The binder covers a mostly helical surface on its target, a DUF1059 domain-containing protein, where methionines and aromatic side chains lie among polar and charged ones. It is a 68-residue minibinder that meets this surface with two helices.

Target sequence: MKTFTCKEIMNGEGGCDEAFEAETAMDIAKQSATHFMNSTDEAHKPMREMMASSPSEEEQKKWWDWFNSEWDKKEEV

Starting binder: QRQQREGGEEARRRRLREAVEFVAEVAEAAAALAARILRRGGEGARRELRQLLRILDFLERFLYYYLN

A model of the two together, with the target as the first chain:
Amino acid sequence: MKTFTCKEIMNGEGGCDEAFEAETAMDIAKQSATHFMNSTDEAHKPMREMMASSPSEEEQKKWWDWFNSEWDKKEEV
Amino acid sequence: QRQQREGGEEARRRRLREAVEFVAEVAEAAAALAARILRRGGEGARRELRQLLRILDFLERFLYYYLN
């Protein structure tokens, strides 16, 4: 079980203190995706705009690789 | 090698279950958000719906990458 916050997922670009707990990196990604979809305020706007910008498959792969690296470094709870 | 193969099949089944749950939760969230946008209406509603559709397209592409 590992815990990430919205701010950690946004990697310094904004976000909030909403926390997600999961057994897998994909489950964190799932919880964060629904969170960003429903978060229409200014704190989450950079992520919503990035998602809506139609990033290339290569850009998405880079993000997923970065997040898996962060997942591997995160301490178990 | 047989043990690794069985572990790989279990991991694949877990990823599939996660992907199905992902799709179900995203679809429900998208429907709820779309309903809220339509209730508000107004000049920006079309823009908000377009943004929602682009985000859904992003998540679909991400999911394909995860499963492959």

Each candidate adds script-chosen substitutions to the parent sequence, meaning the best binder so far. All structures and binding changes described here are computational predictions, not laboratory observations.

## Candidate 1: E25D+F58Y

With E25D+F58Y, predicted affinity is lower. In the parent sequence, E25 on the first helix forms a salt bridge with target K30, while F58 on the second lies against target M51, P55 and Q60. The candidate shortens the acid and adds a hydroxyl to the ring, but it cannot be placed reliably on the target, so contacts offer no explanation.

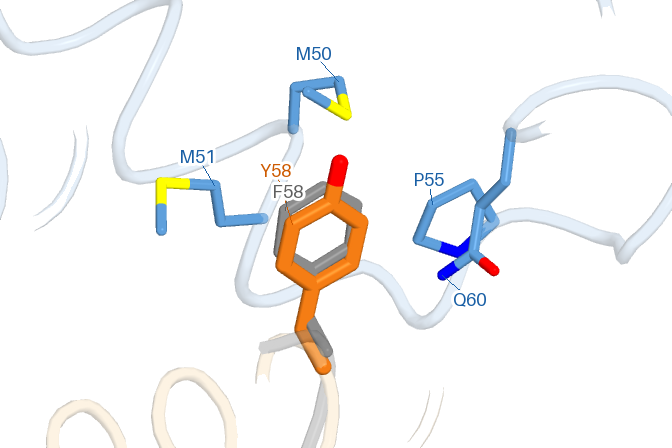
F58Y beside target M50, M51, P55 and Q60, with the old side chain gray, the new one orange and target residues blue. Each close-up shows one of several predicted models, with close polar atoms joined by dashes; only those that persist from model to model count as bonds in the text.

## Candidate 2: L52F+L56V

L52F+L56V makes predicted binding much weaker. Both leucines sit on the second helix, where L52 rests against target M37 and L56 only grazes it. A bulky ring and a shorter, β-branched side chain may fit poorly around that methionine, though no dependable pose is available to check.

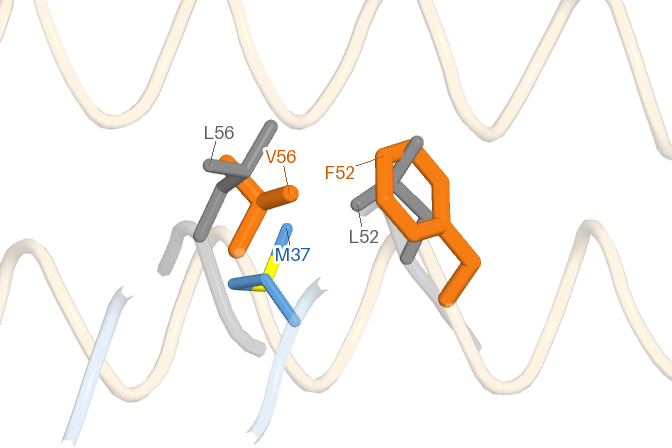
L52F and L56V near target M37.

## Candidate 3: I55M+F58Y

For I55M+F58Y, predicted affinity rises sharply. M55 keeps isoleucine's contacts with target R48 and M51 and trades A52 for M37. Y58 retains the old ring's partners, adding target M50 and a backbone hydrogen bond to Q60.

Flexible, unbranched methionine plausibly settles among the target's own methionines more easily than isoleucine, but the gain belongs to the pair. Both substitutions enter the parent sequence.

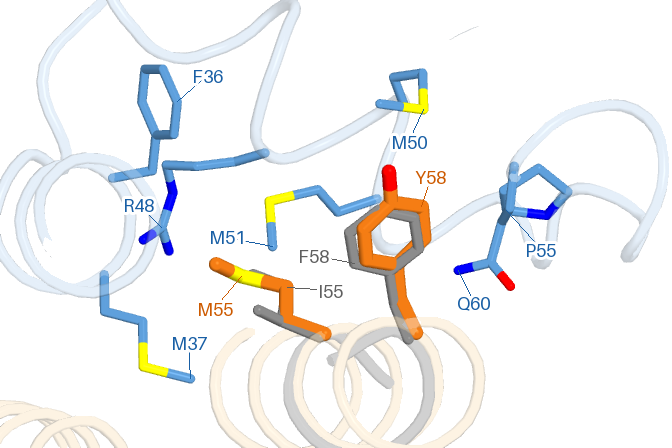
I55M and F58Y with target F36, M37, R48, M50, M51, P55 and Q60.

## Candidate 4: R61N+F62M

R61N+F62M causes the modelled interface to deteriorate badly. R61, on the second helix, hydrogen-bonds to target Q60 and the backbone of P55, whereas the shorter asparagine hardly reaches Q60. F62 spans target M26 and W64, but methionine keeps only W64. Binder L63 picks up M26, apparently too little to compensate.

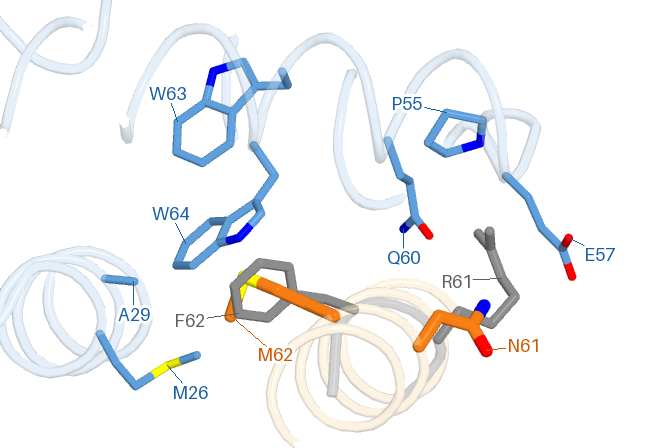
R61N and F62M among target M26, P55, Q60, W63 and W64.

## Candidate 5: R2H+F22L+R36S+Y66E

Predicted binding is far weaker with R2H+F22L+R36S+Y66E. In the parent sequence, F22 covers target M26, A29, K30 and A33, and Y66 lies against target M26 and W64. The binder's loop residue R2 pairs with target D72, while R36 makes only marginal contact. Removing the aromatic rings around M26 is a plausible cost, but the new pose is uncertain and no substitution is isolated.

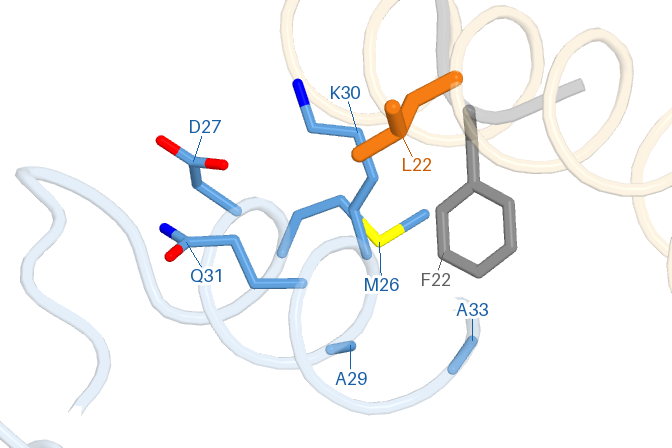
F22L laid onto the earlier design's pose, near target M26, A29, K30 and A33.

## Candidate 6: Q51E+F62W

With Q51E+F62W, predicted affinity falls steeply. Locally, both changes look attractive: E51 turns a hydrogen bond with target R48 into a salt bridge, and W62 adds target A29 and a backbone hydrogen bond to Q60. Elsewhere, however, F22 loses target A29, L56 loses target M37, and Y58 loses its bond to Q60. The larger ring may gain its contacts at its neighbours' expense.

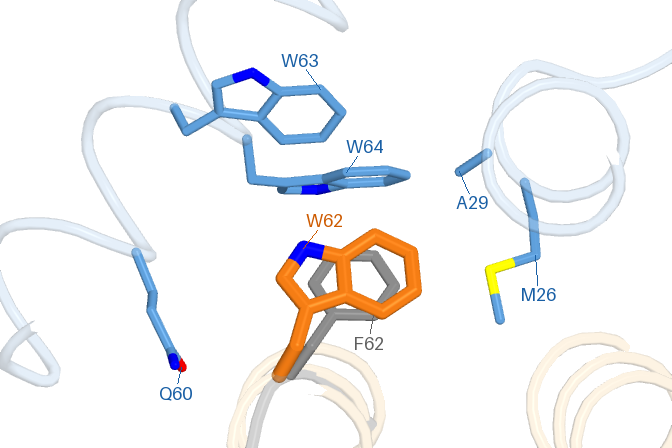
F62W with target M26, A29, Q60, W63 and W64.

## Candidate 7: E25D+R61Q

E25D+R61Q leaves predicted affinity much lower. Both substitutions shorten polar side chains, one salt-bridged to target K30 and the other hydrogen-bonded to target P55 and Q60. Glutamine also lacks arginine's positive charge. Without a trustworthy pose, it is unclear which interactions survive.

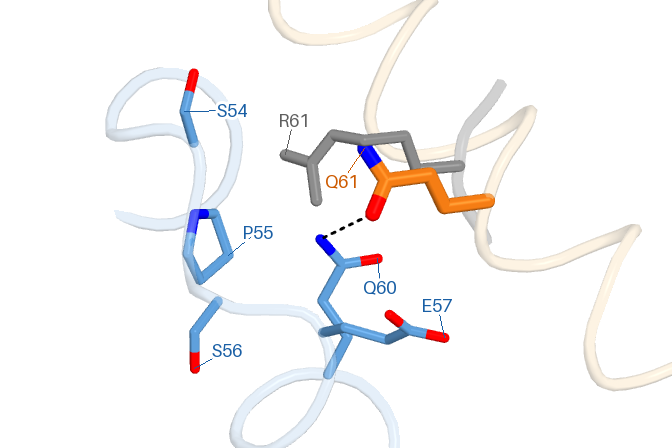
R61Q beside target S54, P55, S56, E57 and Q60.

## Candidate 8: R2A+A29V+R54K+L63H

The modelled interface deteriorates severely under R2A+A29V+R54K+L63H. Alanine cannot keep R2's salt bridge to target D72, and valine adds bulk where binder A29 meets target T34. Lysine offers fewer hydrogen-bonding options than R54, which engages target S54 and the backbone of A52, and histidine brings polarity close to target M26. Any of these could matter, since the candidate's placement is unresolved.

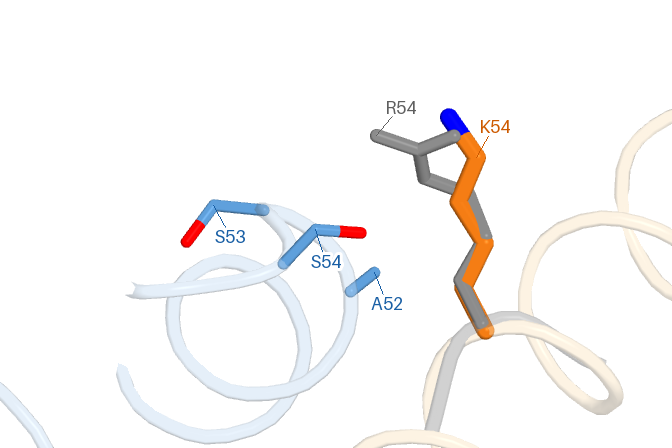
R54K next to target A52, S53 and S54.

## Candidate 9: L33R+Y65L

L33R+Y65L gives stronger predicted binding. L33, on the first helix, only brushes target M37. Arginine lies against it and hydrogen-bonds to the target backbone at M37 and S39, despite approaching the like-charged R48. Near the binder's C-terminus, L65 keeps tyrosine's contact with target K61 and adds Q60. Binder L52 also gains contact with M37 as V26 loses it.

Arginine's long hydrocarbon stem and polar tip seem suited to a methionine flanked by accessible backbone, though either substitution could drive the gain. Both are carried forward.

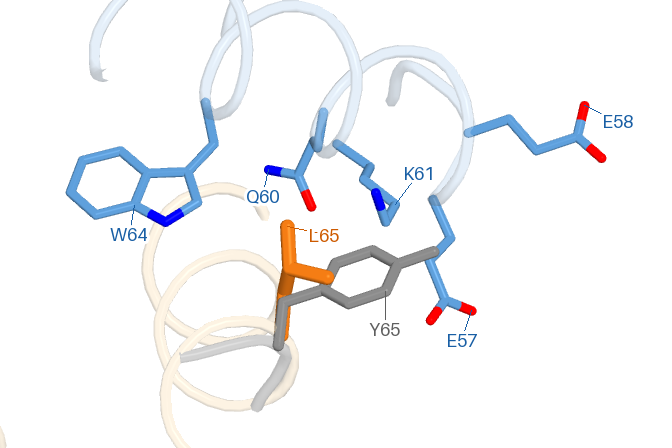
Y65L with target E57, E58, Q60, K61 and W64.

## Candidate 10: M55I+Y58F

M55I+Y58F restores two starting residues, and predicted affinity falls a long way. Isoleucine again touches target A52 instead of M37. F58 keeps tyrosine's packing partners but loses the backbone hydrogen bond to target Q60, which binder F62 now makes. The reversal supports the value of M55 and Y58 together without separating their effects.

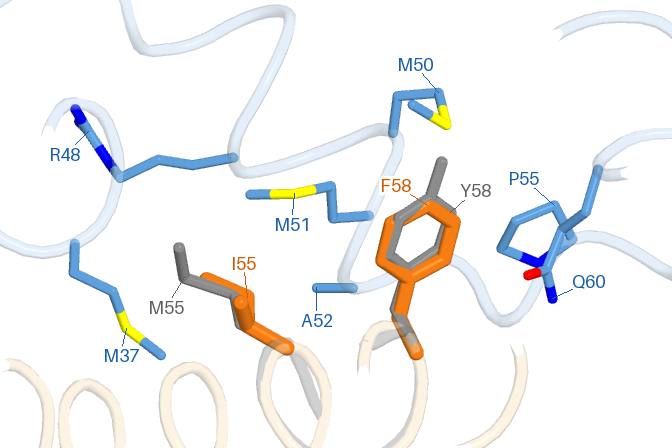
M55I and Y58F with target M37, R48, M50, M51, A52, P55 and Q60.

## Candidate 11: R33V+M55R

Predicted binding becomes much weaker with R33V+M55R. V33 still touches target M37 but cannot make arginine's side-chain hydrogen bonds. R55 takes over the bond to M37's backbone, yet it no longer packs against target R48 and holds a like charge nearby. A positive charge may be harder to accommodate in this methionine-lined spot than at position 33.

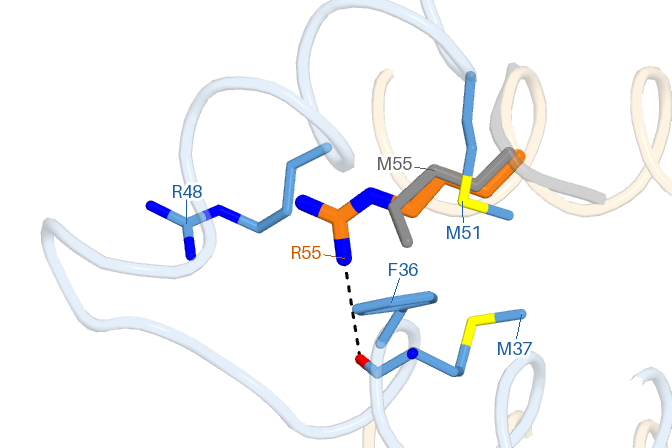
M55R among target F36, M37, R48 and M51.

## Candidate 12: R54V+R61A

After R54V+R61A, predicted affinity is far lower. R54 lies against target A52 and hydrogen-bonds to its backbone and to S54, while R61 now only skims target Q60. Neither replacement has a side chain that can donate a hydrogen bond. The loss of R54 looks the likelier cost, but that is an inference from the parent sequence alone, as the candidate has no reliable pose.

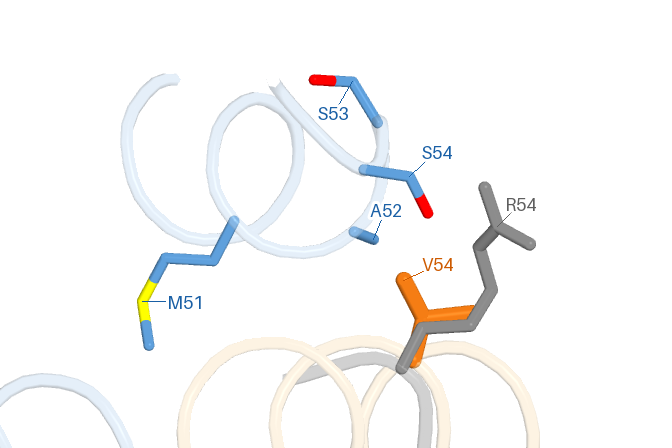
R54V laid onto the earlier design's pose, beside target M51, A52, S53 and S54.

## Candidate 13: R33M+L56R

With R33M+L56R, the modelled interface deteriorates. M33 contacts target N38 and T40 but gives up arginine's bonds to the target backbone, which may account for some of the decline. R56, like the leucine before it, scarcely meets target M37. Farther away, F62 gains target W63 and F22 loses target A29.

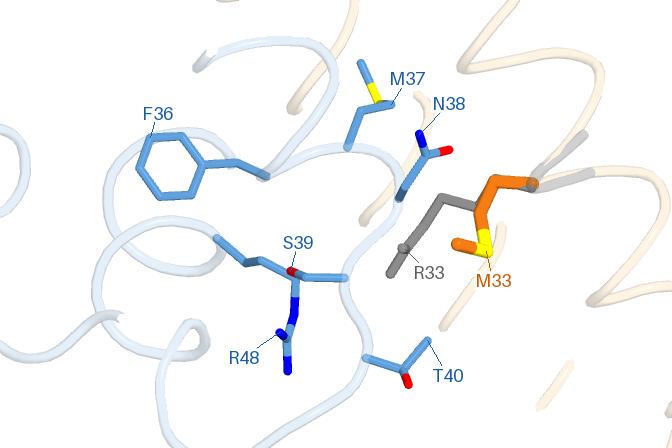
R33M near target M37, N38, S39, T40 and R48.

## Candidate 14: E21D+M55I

E21D+M55I lowers predicted affinity. On the first helix, D21 forms a salt bridge with target K30, which E21 hardly contacts. Meanwhile, I55 again exchanges target M37 for A52, and binder L59 loses target M51. The added charge pair seems not to make up for poorer packing against the methionines.

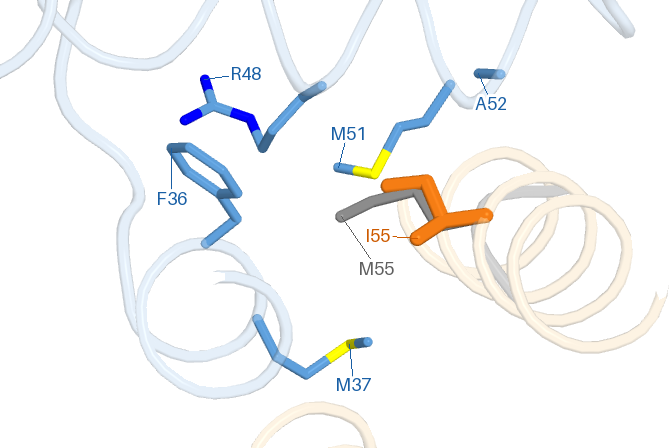
M55I with target F36, M37, R48, M51 and A52.

## Candidate 15: E25D+E43A+Q51E+L52I

For E25D+E43A+Q51E+L52I, predicted affinity is higher. E51 replaces glancing contacts with packing and a salt bridge to target R48. D25 preserves the bridge to target K30, I52 stays against target M37, and loop position 43 has no lasting target contact before or after. Elsewhere, binder A30 meets M37, R36 hydrogen-bonds to target N38, and R33 swaps its bond to target S39 for contact with T40.

An acid beside R48 could offset the nearby charge of R33, although no substitution is tested alone. All four join the parent sequence, including E25D and Q51E, which appeared earlier in losing combinations.

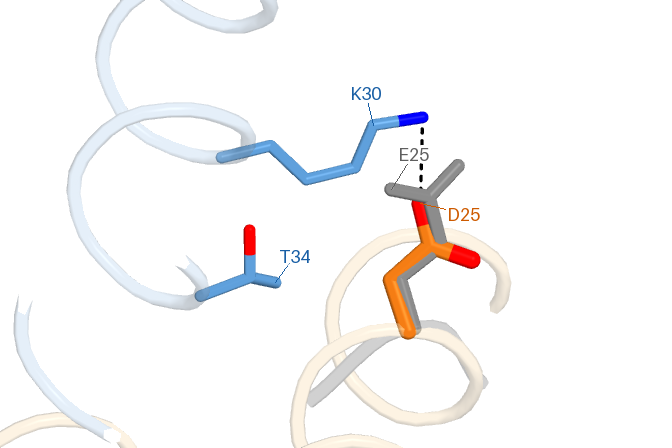
E25D beside target K30 and T34.

## Candidate 16: F22A+R33A+R54M+Y58F

F22A+R33A+R54M+Y58F makes predicted binding far weaker. It removes the ring covering target M26, A29, K30 and A33, the arginines bonded to the target backbone at M37 and A52, and the hydroxyl of Y58. Both helices stand to lose interactions, but no convincing pose emerges to show which loss matters most.

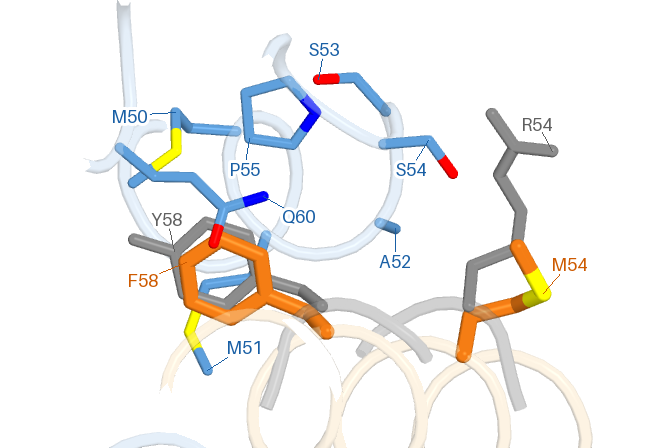
R54M and Y58F with target M50, M51, A52, S54, P55 and Q60.

## Candidate 17: E21A+E51D

Predicted affinity falls sharply with E21A+E51D. Position 21 remains only loosely in touch with target K30. D51 keeps its charge but loses the salt bridge and packing with target R48, suggesting that it is one methylene too short. In addition, R54 loses its hydrogen bonds to target A52 and S54, and R33 leaves target T40.

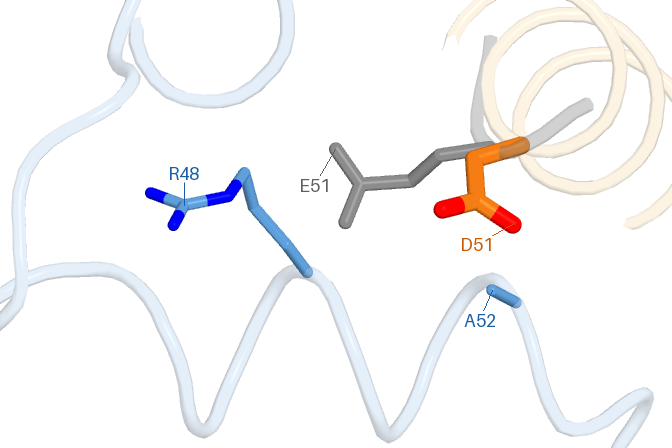
E51D near target R48 and A52.

## Candidate 18: F22K+Y66F

Under F22K+Y66F, the modelled interface deteriorates greatly. Of the broad target patch beneath F22, lysine touches only K30. F66 keeps target W64 but shifts from M26 to Q60 and K61, so both positions abandon M26. Binder V26 and L65 gain contacts, while binder A29, R36 and R54 lose some. Reduced cover over M26 is a plausible cause.

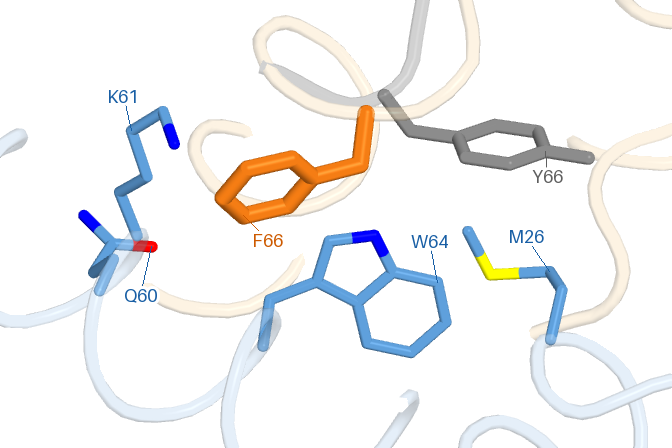
Y66F with target M26, Q60, K61 and W64.

## Candidate 19: F22Q+R33S+I52L+L56N

With F22Q+R33S+I52L+L56N, predicted affinity is much lower. Glutamine replaces the ring over target M26 and A29, and the other substitutions all alter side chains touching target M37. Polar amides and a short serine probably suit these greasy patches poorly, though the pose is too uncertain to confirm it. The parent sequence is retained.

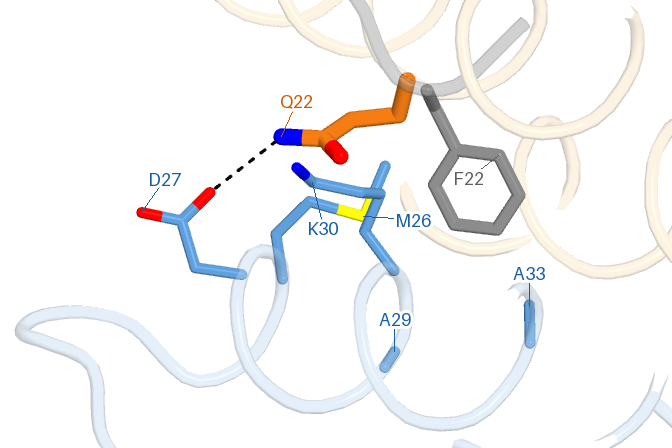
F22Q beside target M26, D27, A29, K30 and A33.

## What this target wants

The best design overall is candidate 15: QRQQREGGEEARRRRLREAVEFVADVAEAAAARAARILRRGGAGARRELREILRMLDYLERFLYLYLN

It carries E25D+L33R+E43A+Q51E+L52I+I55M+F58Y+Y65L. Its interface is modelled with confidence, and its predicted binding is far stronger than the starting binder's.

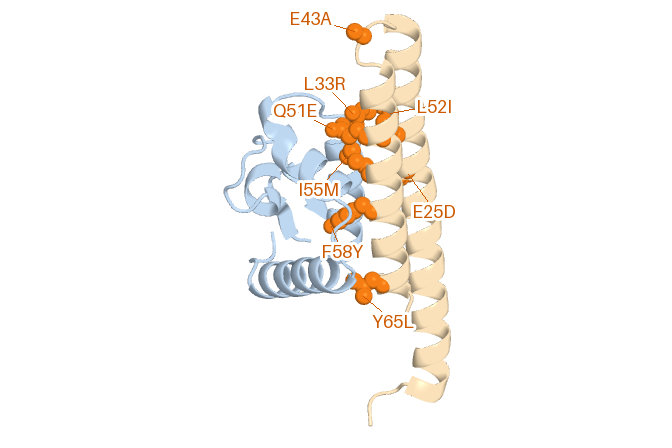
The final complex, with the target pale blue, the binder pale orange and side chains that differ from the start as orange spheres.

The predictions favor hydrophobic cover for the target's methionines. Binder M55 reaches between target M37 and M51, Y58 extends over target M50, P55 and Q60, and aliphatic side chains at binder positions 52, 56 and 59 fill in nearby. Binder F22, F62 and Y66 surround target M26 with aromatic rings, the latter two also meeting W64.

Around this core, they favor polar side chains with enough reach: arginines at binder positions 33, 54 and 61 for the target backbone, glutamate at 51 for target R48, and an acid at 25 for target K30.

They disfavor removing the ring at binder position 22, replacing F62 with methionine or tryptophan, putting isoleucine or arginine at 55, and shortening E51. Because every candidate combines substitutions, these preferences are inferences, and a side chain that loses in one combination can still belong in another.